The binder covers a stretch of β-strands and neighbouring loops, a surface that mixes aromatic, aliphatic and charged side chains. The target is the ubiquitin 3 binding protein But2 C-terminal domain-containing protein from Didymellaceae, possibly just one domain of it, and the binder is a 70-residue minibinder. Every structure here is computed, so each effect on binding is a prediction, not a measurement.

Target sequence: MQLHMMSRLSGLPGDGAWPSAYSFPSTIDFTVTMPGQNATCHTSFANGTLPVNPAACSGDGNGVRFRMLPYTASVSRRLETSFVLQVFRVERDGGGHQSITAGEVAITANEPALPSSYLSCLLSAPLDGVRCHLRYPGSNYKLPEIVAWNPPLGGVGAIAGQARV

Starting binder: PEELTLTFRDGATLRLRKDPNSDEWIAIEIDERLLPDILKLADRRAPFAVDDGILEARKDGDRVRIRRLN

Computed backbone of the complex, before any changes:
């Protein structure tokens, strides 16, 4: 998982304002690894917002979508690095009925005491903003795991999935 | 007022009234067979399927609101 967003200040001398020519949207990139398929997921979104409407993933995954919802456990966190990642797949069964397999995980950054803190976010060079990646404690990445859950609306099956960078 | 009834595979119904000031529907009658699952979905702002689309449930005080995601 990687995120890229504008910092509050550009890092340029003076008032540190961002020149409009160098502004860029926030982005997220990740891969969802599931039994029998991988989905590559990417979207861009306005700074200071989250993509609350579903975005489609690509790759071997059919009908895999994701969105990011606000994670309200902390009011002091930046919105783009404090979210619930919802991942879901829409399928049709042999009767033509739609079903959803869905799961979620809370993801925060730079708070090693919190179970949700999967991200390390760093300021980089002037005009490059903030870049986030999965934490690497010891010899392995801290990988978010998403367990699918299904309420019995229409007989949807459960699928265990894992998100990785 | 615009109303919609969703019928699930077991015949259970969810009756919705359109909020004229938003893109959301208000759940006005929830079959007792659905109620535990609708509340569970609303608690997570979770998606669920109907045959013609994907909906989300969310809590709004004592009410459940439904929105189309696609």
């Amino acid at each position: 998982m990687q995120l890229h967003m504008m910092s509050r200040l550009s890092g340029l001398p003076g008032d540190g304002a961002w020149p409009s020519a160098y502004s860029f949207p926030s982005t997220i990139d990740f891969t969802v690894t599931m039994p029998g398929q991988n989905a590559t997921c990417h979207t861009s979104f306005a700074n200071g917002t989250l993509p609350v409407n579903p975005a489609a993933c690509s790759g071997d995954g059919n009908g895999v979508r994701f969105r990011m919802l606000p994670y309200t456990a902390s009011v002091s966190r930046r919105l783009e690095t404090s979210f619930v990642l919802q991942v879901f797949r829409v399928e049709r069964d042999g009767g033509g009925h739609q079903s959803i397999t869905a799961g979620e995980v809370a993801i925060t950054a730079n708070e090693p005491a919190l179970p949700s803190s999967y991200l390390s976010c760093l300021l980089s060079a002037p005009l490059d903003g903030v870049r986030c990646h999965l934490r690497y404690p010891g010899s392995n990445y801290k990988l978010p795991e998403i367990v699918a859950w299904n309420p019995p609306l229409g007989g949807v099956g459960a699928i265990a999935g894992q998100a990785r960078v | 007022p615009e109303e919609l009834t969703l019928t699930f595979r077991d015949g259970a119904t969810l009756r919705l009234r359109k909020d004229p000031n938003s893109d959301e529907w208000i759940a006005i009658e929830i079959d007792e067979r659905l109620l535990p699952d609708i509340l569970k979905l609303a608690d997570r702002r979770a998606p669920f399927a109907v045959d013609d689309g994907i909906l989300e449930a969310r809590k709004d005080g004592d009410r459940v609101r439904i929105r189309r995601l696609n």

Mutations are always in the binder. Each mutant is compared with the parent, the best design up to that point.

## Mutant 1

Binder Phe8, in the first strand, rests on target Leu153. Is the interaction likely to be reinforced by Phe8→Tyr?

Prediction: Yes, likely reinforced, and this mutant becomes the parent. Tyrosine keeps the Leu153 contact and also reaches target Val156, while binder Pro47 picks up target Gln86. The hydroxyl probably extends the ring's reach along the loop.

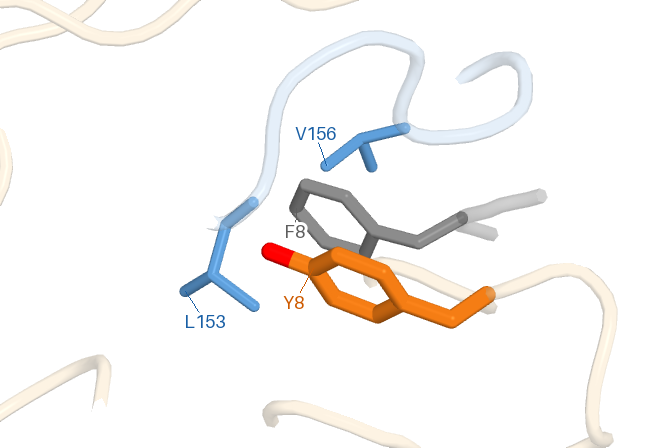
Phe8→Tyr beside target Leu153 and Val156, with the old side chain gray, the new one orange and target residues blue. These views use one predicted model apiece and draw its polar contacts as dashes; the description keeps to bonds found in a majority of the models.

## Mutant 2

Asp37, in the binder's helix, lies against target Pro152 and Leu153. How does Asp37→Glu alter the modelled interaction?

Prediction: It is greatly diminished. Glutamate keeps only Pro152, and binder Lys40 loses target Trp149, although binder Arg9 and Phe48 gain contacts. The longer acid may fit poorly so close to the loop.

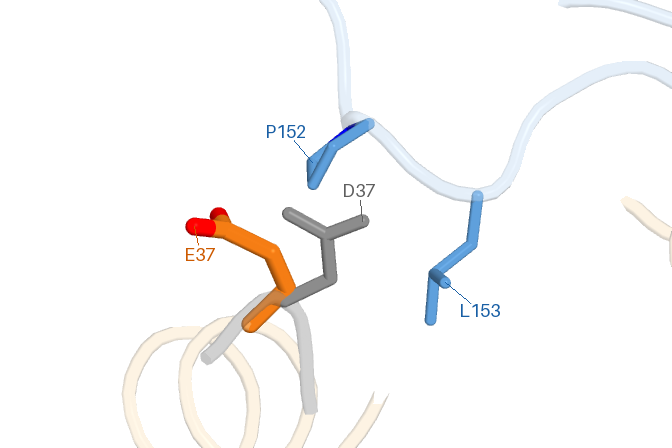
Asp37→Glu with target Pro152 and Leu153.

## Mutant 3

Arg44, also in the binder's helix, forms a salt bridge with target Glu104 and leans on Trp149. How does Arg44→Thr change predicted affinity?

Prediction: It probably lowers it sharply. Threonine still touches Trp149 but has no charge to pair with Glu104. The lost salt bridge is the likely cost, and a few new contacts elsewhere do not repay it.

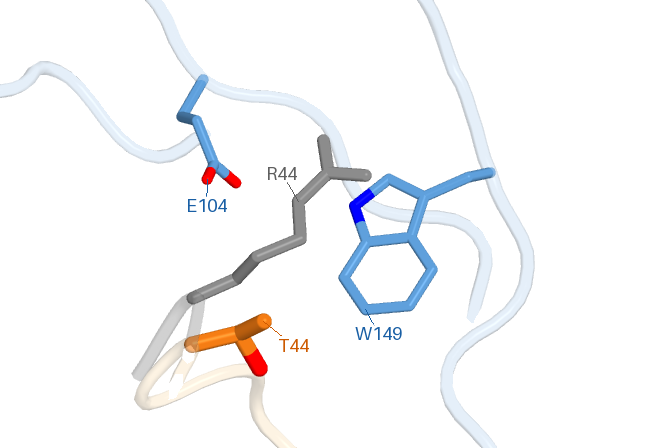
Arg44→Thr with target Glu104 and Trp149.

## Mutant 4

Binder Val50, in the fourth strand, makes a backbone hydrogen bond to target Gln98. Binder Glu56, in the fifth, pairs with target Arg67. Is predicted binding diminished in Val50→Leu/Glu56→Ile?

Prediction: Yes, severely, and no reliable bound arrangement emerges. Isoleucine cannot form the salt bridge, which is a plausible cause, but the leucine may contribute too.

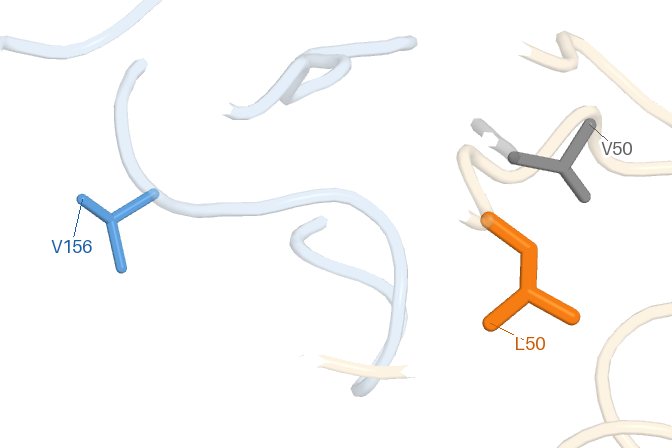
Val50→Leu near target Val156.

## Mutant 5

Lys40, in the binder's helix, lies against target Trp149 and Pro152. Is the interaction likely to be reinforced by Lys40→Gln?

Prediction: No, likely left about as it is, so the parent stays. Glutamine touches the same two residues, suggesting that the positive charge matters little here.

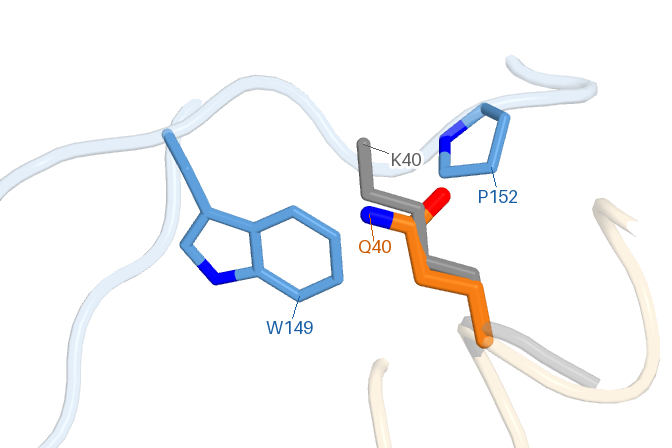
Lys40→Gln with target Trp149 and Pro152.

## Mutant 6

Binder Pro1 only grazes target Val165. Binder Arg67, in the sixth strand, hydrogen-bonds to target Asn53 and sits near the target's own Arg67. What does Pro1→Trp/Arg67→Tyr do to the modelled interaction?

Prediction: It diminishes it greatly, leaving the binder's position uncertain. Any relief from separating two positive charges seems outweighed, perhaps by loss of the Asn53 bond or by the bulk of either new ring.

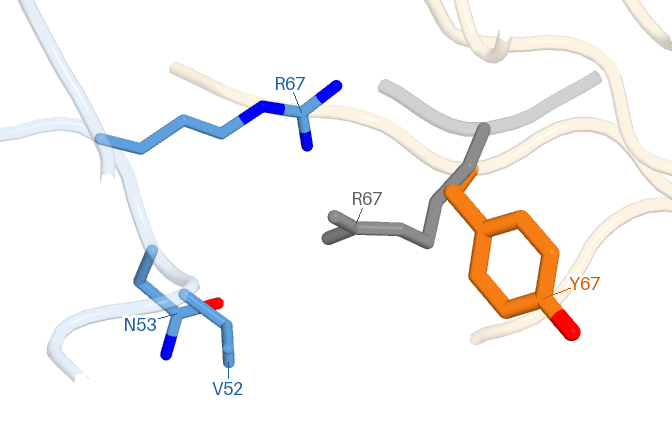
Arg67→Tyr with target Val52, Asn53 and Arg67.

## Mutant 7

Binder Glu2 and Glu3 brush the target's C-terminal tail, Tyr8 rests on target Leu153 and Val156, and Phe48 skims target Ile100, Pro152 and Leu153. How does Glu2→Asp/Glu3→Asn/Tyr8→Trp/Phe48→Tyr change predicted affinity?

Prediction: It probably lowers it. Trp8 and Tyr48 keep their predecessors' contacts, Asp2 meets target Val165, and Asn3 has no lasting partner. These small differences do not explain the decline.

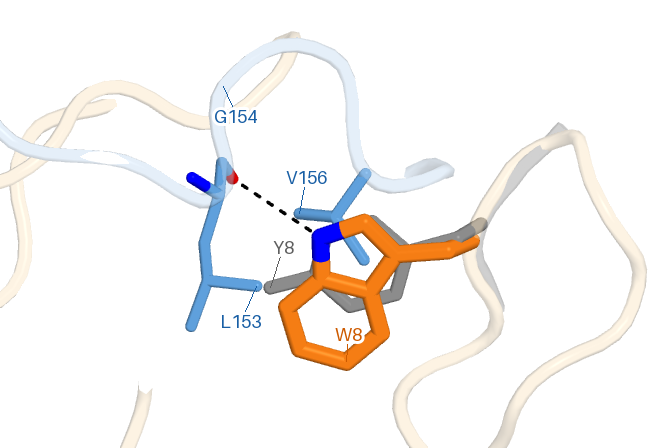
Tyr8→Trp with target Leu153, Gly154 and Val156.

## Mutant 8

Leu41, in the binder's helix, sits against target Pro151, Pro152 and Leu153. Gly53, in its fifth strand, scarcely reaches target Gln98. Is predicted binding diminished in Leu41→Ile/Gly53→Gln?

Prediction: No, it is enhanced, and both mutations pass into the new parent. Ile41 keeps Pro152 and Leu153 but drops Pro151, and Gln53 remains marginal. The contacts do not account for the gain, and neither mutation can be credited alone.

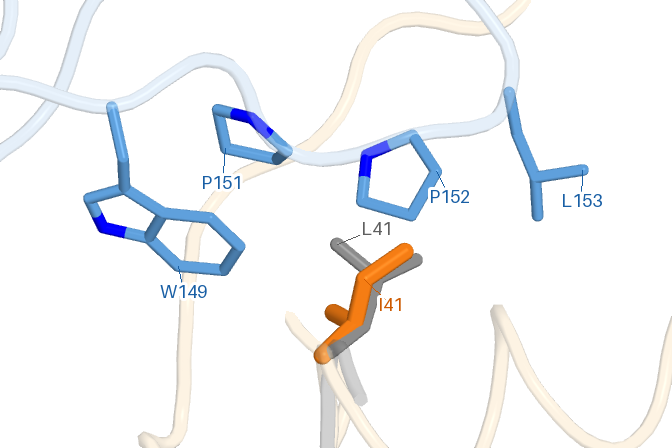
Leu41→Ile with target Trp149, Pro151, Pro152 and Leu153.

## Mutant 9

Binder Ile41 touches target Pro152 and Leu153, while binder Glu56 lies along target Arg67 in a salt bridge. Is the interaction likely to be reinforced by Ile41→Glu/Glu56→Asp?

Prediction: No, likely badly undermined, with no dependable placement of the binder. One mutation puts a charge against a nonpolar patch, and the other shortens the acid that reaches the arginine. Either could be responsible.

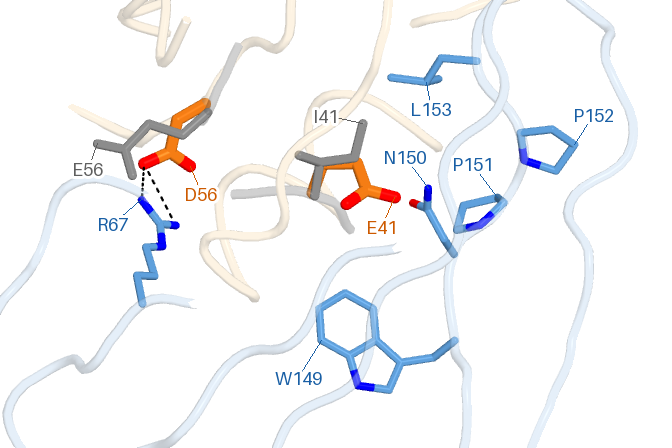
Ile41→Glu/Glu56→Asp with target Arg67 and the stretch from Trp149 to Leu153.

## Mutant 10

Binder Arg45, in the loop after the helix, makes backbone hydrogen bonds to target Arg67 and Gln86. Its side chain rests on target Leu69, near the like charge of target Arg67. How does Arg45→Ala alter the modelled interaction?

Prediction: It is diminished. The backbone bonds survive and binder Arg67 gains a bond to the backbone of target Val52, but the Leu69 contact disappears. The long side chain's packing seems worth more than the charge repulsion costs.

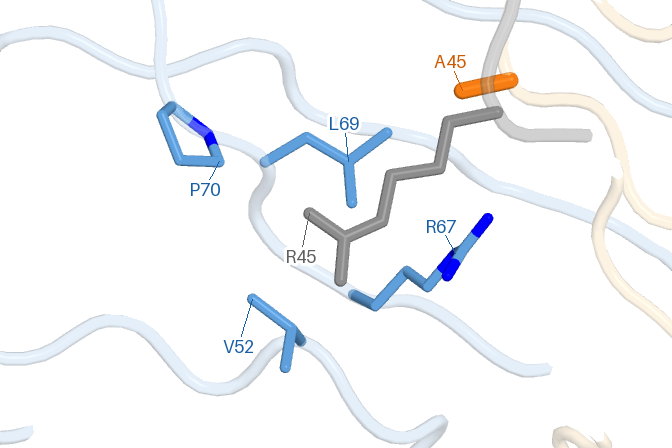
Arg45→Ala with target Val52, Arg67, Leu69 and Pro70.

## Mutant 11

In the present parent, which carries Ile41 and Gln53, binder Lys40 touches only target Trp149. How does Lys40→Gln change predicted affinity in this setting?

Prediction: It probably leaves it about unchanged, and the mutation is not kept. Glutamine holds Trp149 and adds target Pro152, so an extra contact need not mean an improvement.

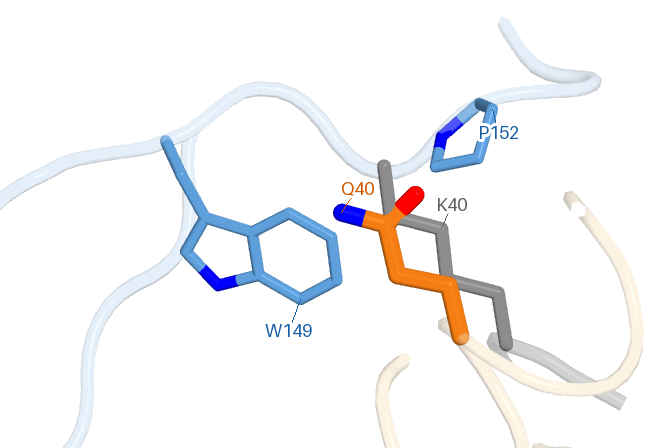
Lys40→Gln beside target Trp149 and Pro152.

## Mutant 12

Binder Arg44 engages target Glu104 and Trp149, and Arg45 engages target Arg67, Gln86 and Leu69. In the binder's loops, Ala46 touches target Trp149 and Asp52 pairs with target Arg92. Is predicted binding diminished in Arg44→Ser/Arg45→Met/Ala46→Pro/Asp52→Tyr?

Prediction: Yes, drastically, and the complex cannot be modelled with confidence. Two salt bridges become impossible, and proline may distort the loop beside the backbone bonds of position 45. The share of each is unknown.

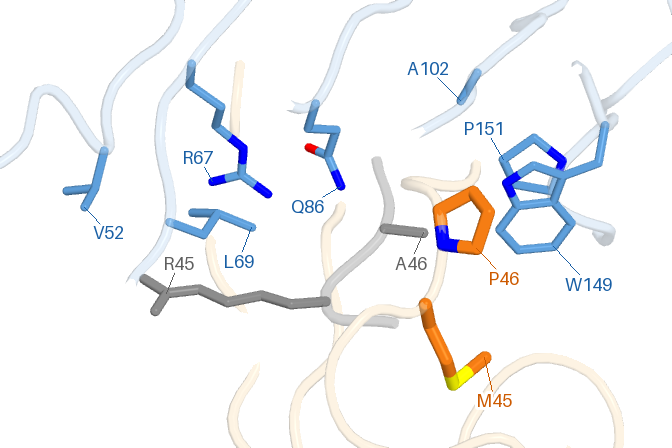
Arg45→Met/Ala46→Pro overlaid on the parent's pose, with target residues including Arg67, Leu69, Gln86 and Trp149.

## Mutant 13

Binder Asp51, in the loop after the fourth strand, makes only glancing contact with target Gln98 in this parent. Is the interaction likely to be reinforced by Asp51→Thr?

Prediction: No, likely undermined. Threonine is just as peripheral, and binder Ile54 even gains target Phe88, so the contacts offer no explanation. Aspartate often stabilizes turns and may do so here.

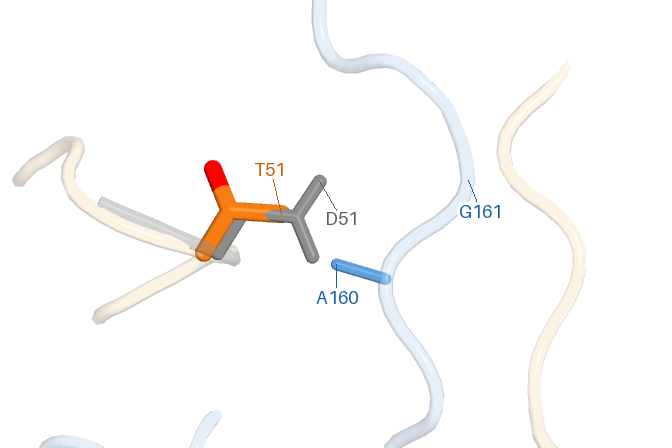
Asp51→Thr near target Ala160 and Gly161.

## Mutant 14

Binder Tyr8 rests on target Leu153, and Ala49, in the fourth strand, on target Gln98 and Ile100. Binder Glu56 pairs with target Arg67, while binder Leu69 touches that arginine and target Pro54. What does Tyr8→Glu/Ala49→His/Glu56→Ser/Leu69→Gly do to the modelled interaction?

Prediction: It diminishes it greatly, and no convincing complex forms. Two hydrophobic side chains and a salt-bridging acid are removed, while histidine may crowd alanine's site. No single cause can be picked out.

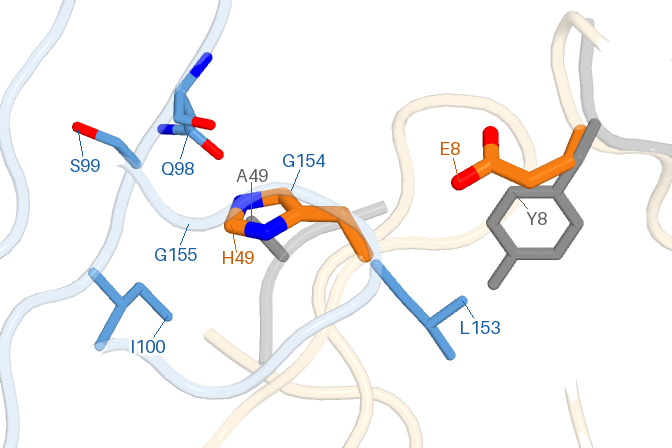
Ala49→His/Tyr8→Glu overlaid on the parent's pose, with target residues including Gln98, Ile100 and Leu153.

## Mutant 15

Binder Leu4 and Asp31 have no persistent target contact. On the binder's helix, Asp37 touches target Pro152 and Leu153, and Lys40 touches target Trp149. How does Leu4→Lys/Asp31→Glu/Asp37→Gly/Lys40→Gln change predicted affinity?

Prediction: It probably raises it, and all four mutations enter the new parent. The binder shifts, and Gly37 forms a backbone-to-backbone hydrogen bond with target Gly155. Gln40 keeps Trp149 and bonds to the backbone of target Gly157. Binder Arg9 gains target Asp93 and His97, and Ile41 gains target Pro151, while Lys4 and Glu31 still have no steady partner.

Removing the side chain at 37 may let the target loop approach, which would fit the poor showing of glutamate there. Gln40 alone made little difference, and Gly37 is not tested alone, so the credit belongs to the combination.

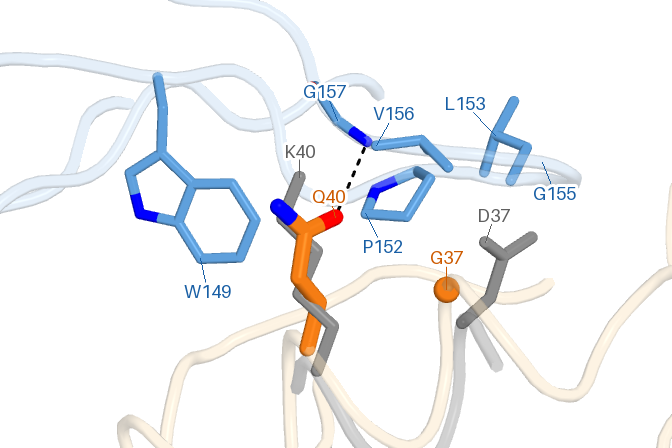
Lys40→Gln/Asp37→Gly with target residues including Trp149, Pro152, Gly155 and Gly157.

## Mutant 16

Binder Arg9, in a loop, now forms a salt bridge with target Asp93 and leans on His97. Binder Pro47, in the fourth strand, nestles among target Gln86, Phe88, Ile100 and Ala102. Is predicted binding diminished in Arg9→Ser/Pro47→Tyr?

Prediction: Yes, greatly. Ser9 loses both partners. Tyr47 keeps the nonpolar contacts and hydrogen-bonds to Gln86, but the binder moves. Despite some new contacts, Gln40 loses target Trp149 and Gly157, and Ile41 loses target Pro151. The larger ring may displace the binder, though the missing salt bridge could matter as much.

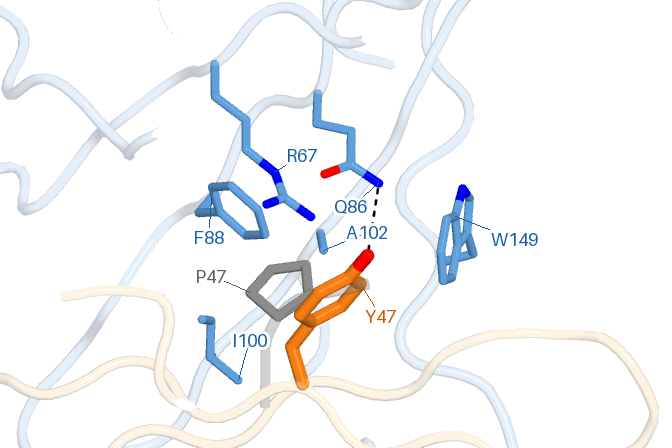
Pro47→Tyr with target residues including Gln86, Phe88, Ile100 and Ala102.

## Mutant 17

Binder Arg44 pairs with target Glu104 and lies on Trp149. Binder Ile54, in the fifth strand, covers target Val90 and Ile100. Is the interaction likely to be reinforced by Arg44→Glu/Ile54→Gly?

Prediction: No, likely undermined severely, with no trustworthy binding geometry. Glutamate would face another acid, consistent with the need for positive charge suggested by Thr44. Glycine also removes hydrophobic packing and may loosen the strand.

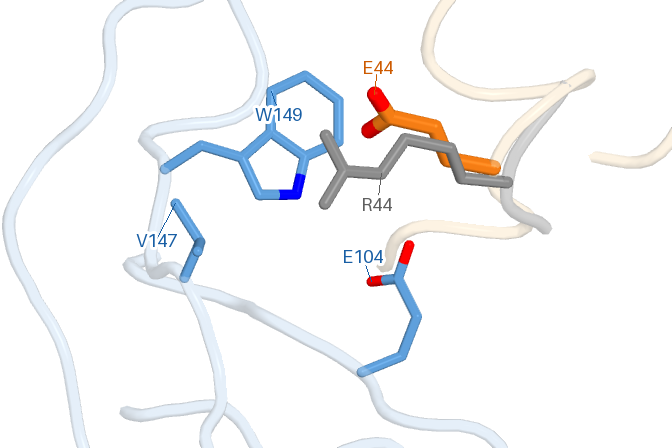
Arg44→Glu overlaid on the parent's pose, with target Glu104, Val147 and Trp149.

## Mutant 18

Binder Ile41 now sits against target Pro151 and Pro152. How does Ile41→Ala alter the modelled interaction?

Prediction: It is greatly diminished. Alanine makes no lasting contact, the bond from Gly37 to target Gly155 disappears, and Gln40 loses target Trp149 and Gly157. A large hydrophobic side chain here appears to hold the target loop where its neighbours can reach it.

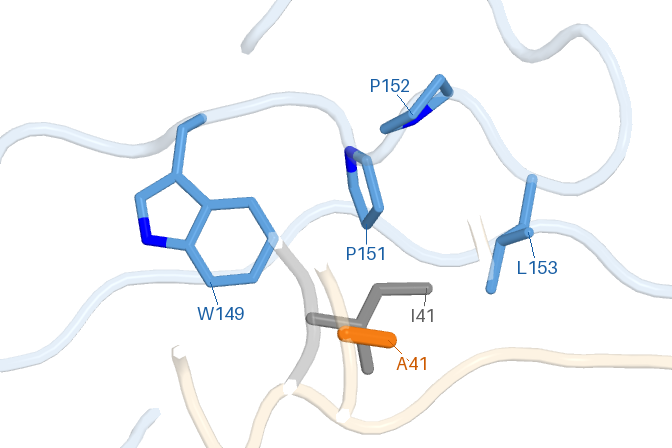
Ile41→Ala with target Trp149, Pro151, Pro152 and Leu153.

## Mutant 19

Binder Ala46 touches target Trp149, and binder Asp51 just brushes target Gln98. How does Ala46→Leu/Asp51→Leu change predicted affinity?

Prediction: It probably lowers it steeply, and the binder finds no well-defined position. Leucine may be too large beside Trp149, but replacing Asp51 was already unfavorable with threonine, so either mutation could contribute.

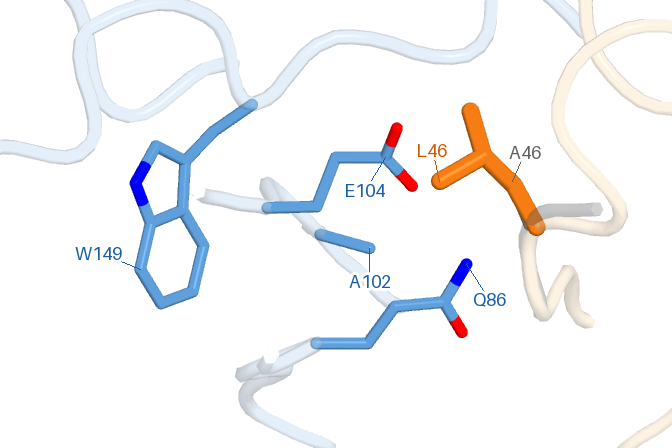
Ala46→Leu with target Gln86, Ala102, Glu104 and Trp149.

## What this target wants

The best design is mutant 15, which carries Leu4→Lys/Phe8→Tyr/Asp31→Glu/Asp37→Gly/Lys40→Gln/Leu41→Ile/Gly53→Gln. It is predicted to bind far better than the starting binder, with a confidently modelled interface.

Final binder: PEEKTLTYRDGATLRLRKDPNSDEWIAIEIEERLLPGILQIADRRAPFAVDDQILEARKDGDRVRIRRLN

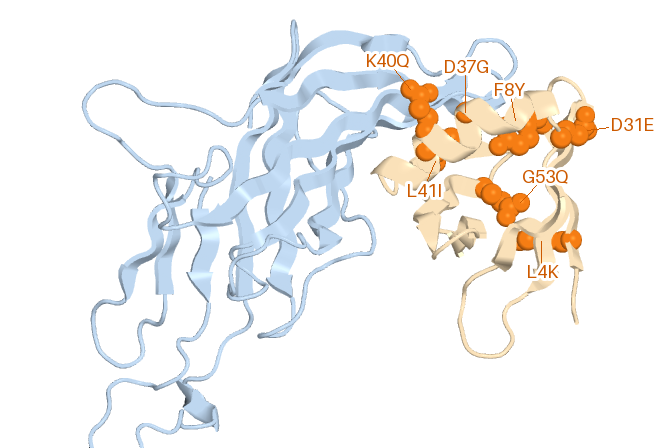
The final complex, with the target pale blue, the binder pale orange and side chains that differ from the start as orange spheres.

Along the target stretch from Trp149 to Gly157, the predictions favor tyrosine at binder position 8 and a large aliphatic side chain at 41. Gly37 and Gln40, as part of a combination, add hydrogen bonds to the target's backbone.

On the target's strands, they favor keeping compact Ala46, Pro47 and Ala49 against target Trp149, Phe88 and Ile100, and hydrophobic Ile54 over target Val90. The evidence for these comes only from combined mutations.

Among charged residues, the clearest predicted preferences are for binder Arg44 opposite target Glu104 and binder Arg45 on target Leu69. The best design also pairs binder Arg9, Asp52 and Glu56 with target Asp93, Arg92 and Arg67, respectively, though none is tested alone.

The predictions argue against lengthening the acid at binder position 37, shrinking 41 or 45, removing the positive charge at 44 and replacing Asp51. Less certainly, they also disfavor charge at 41, bulk at 46, 47 or 49, and any loss of glutamate at 56.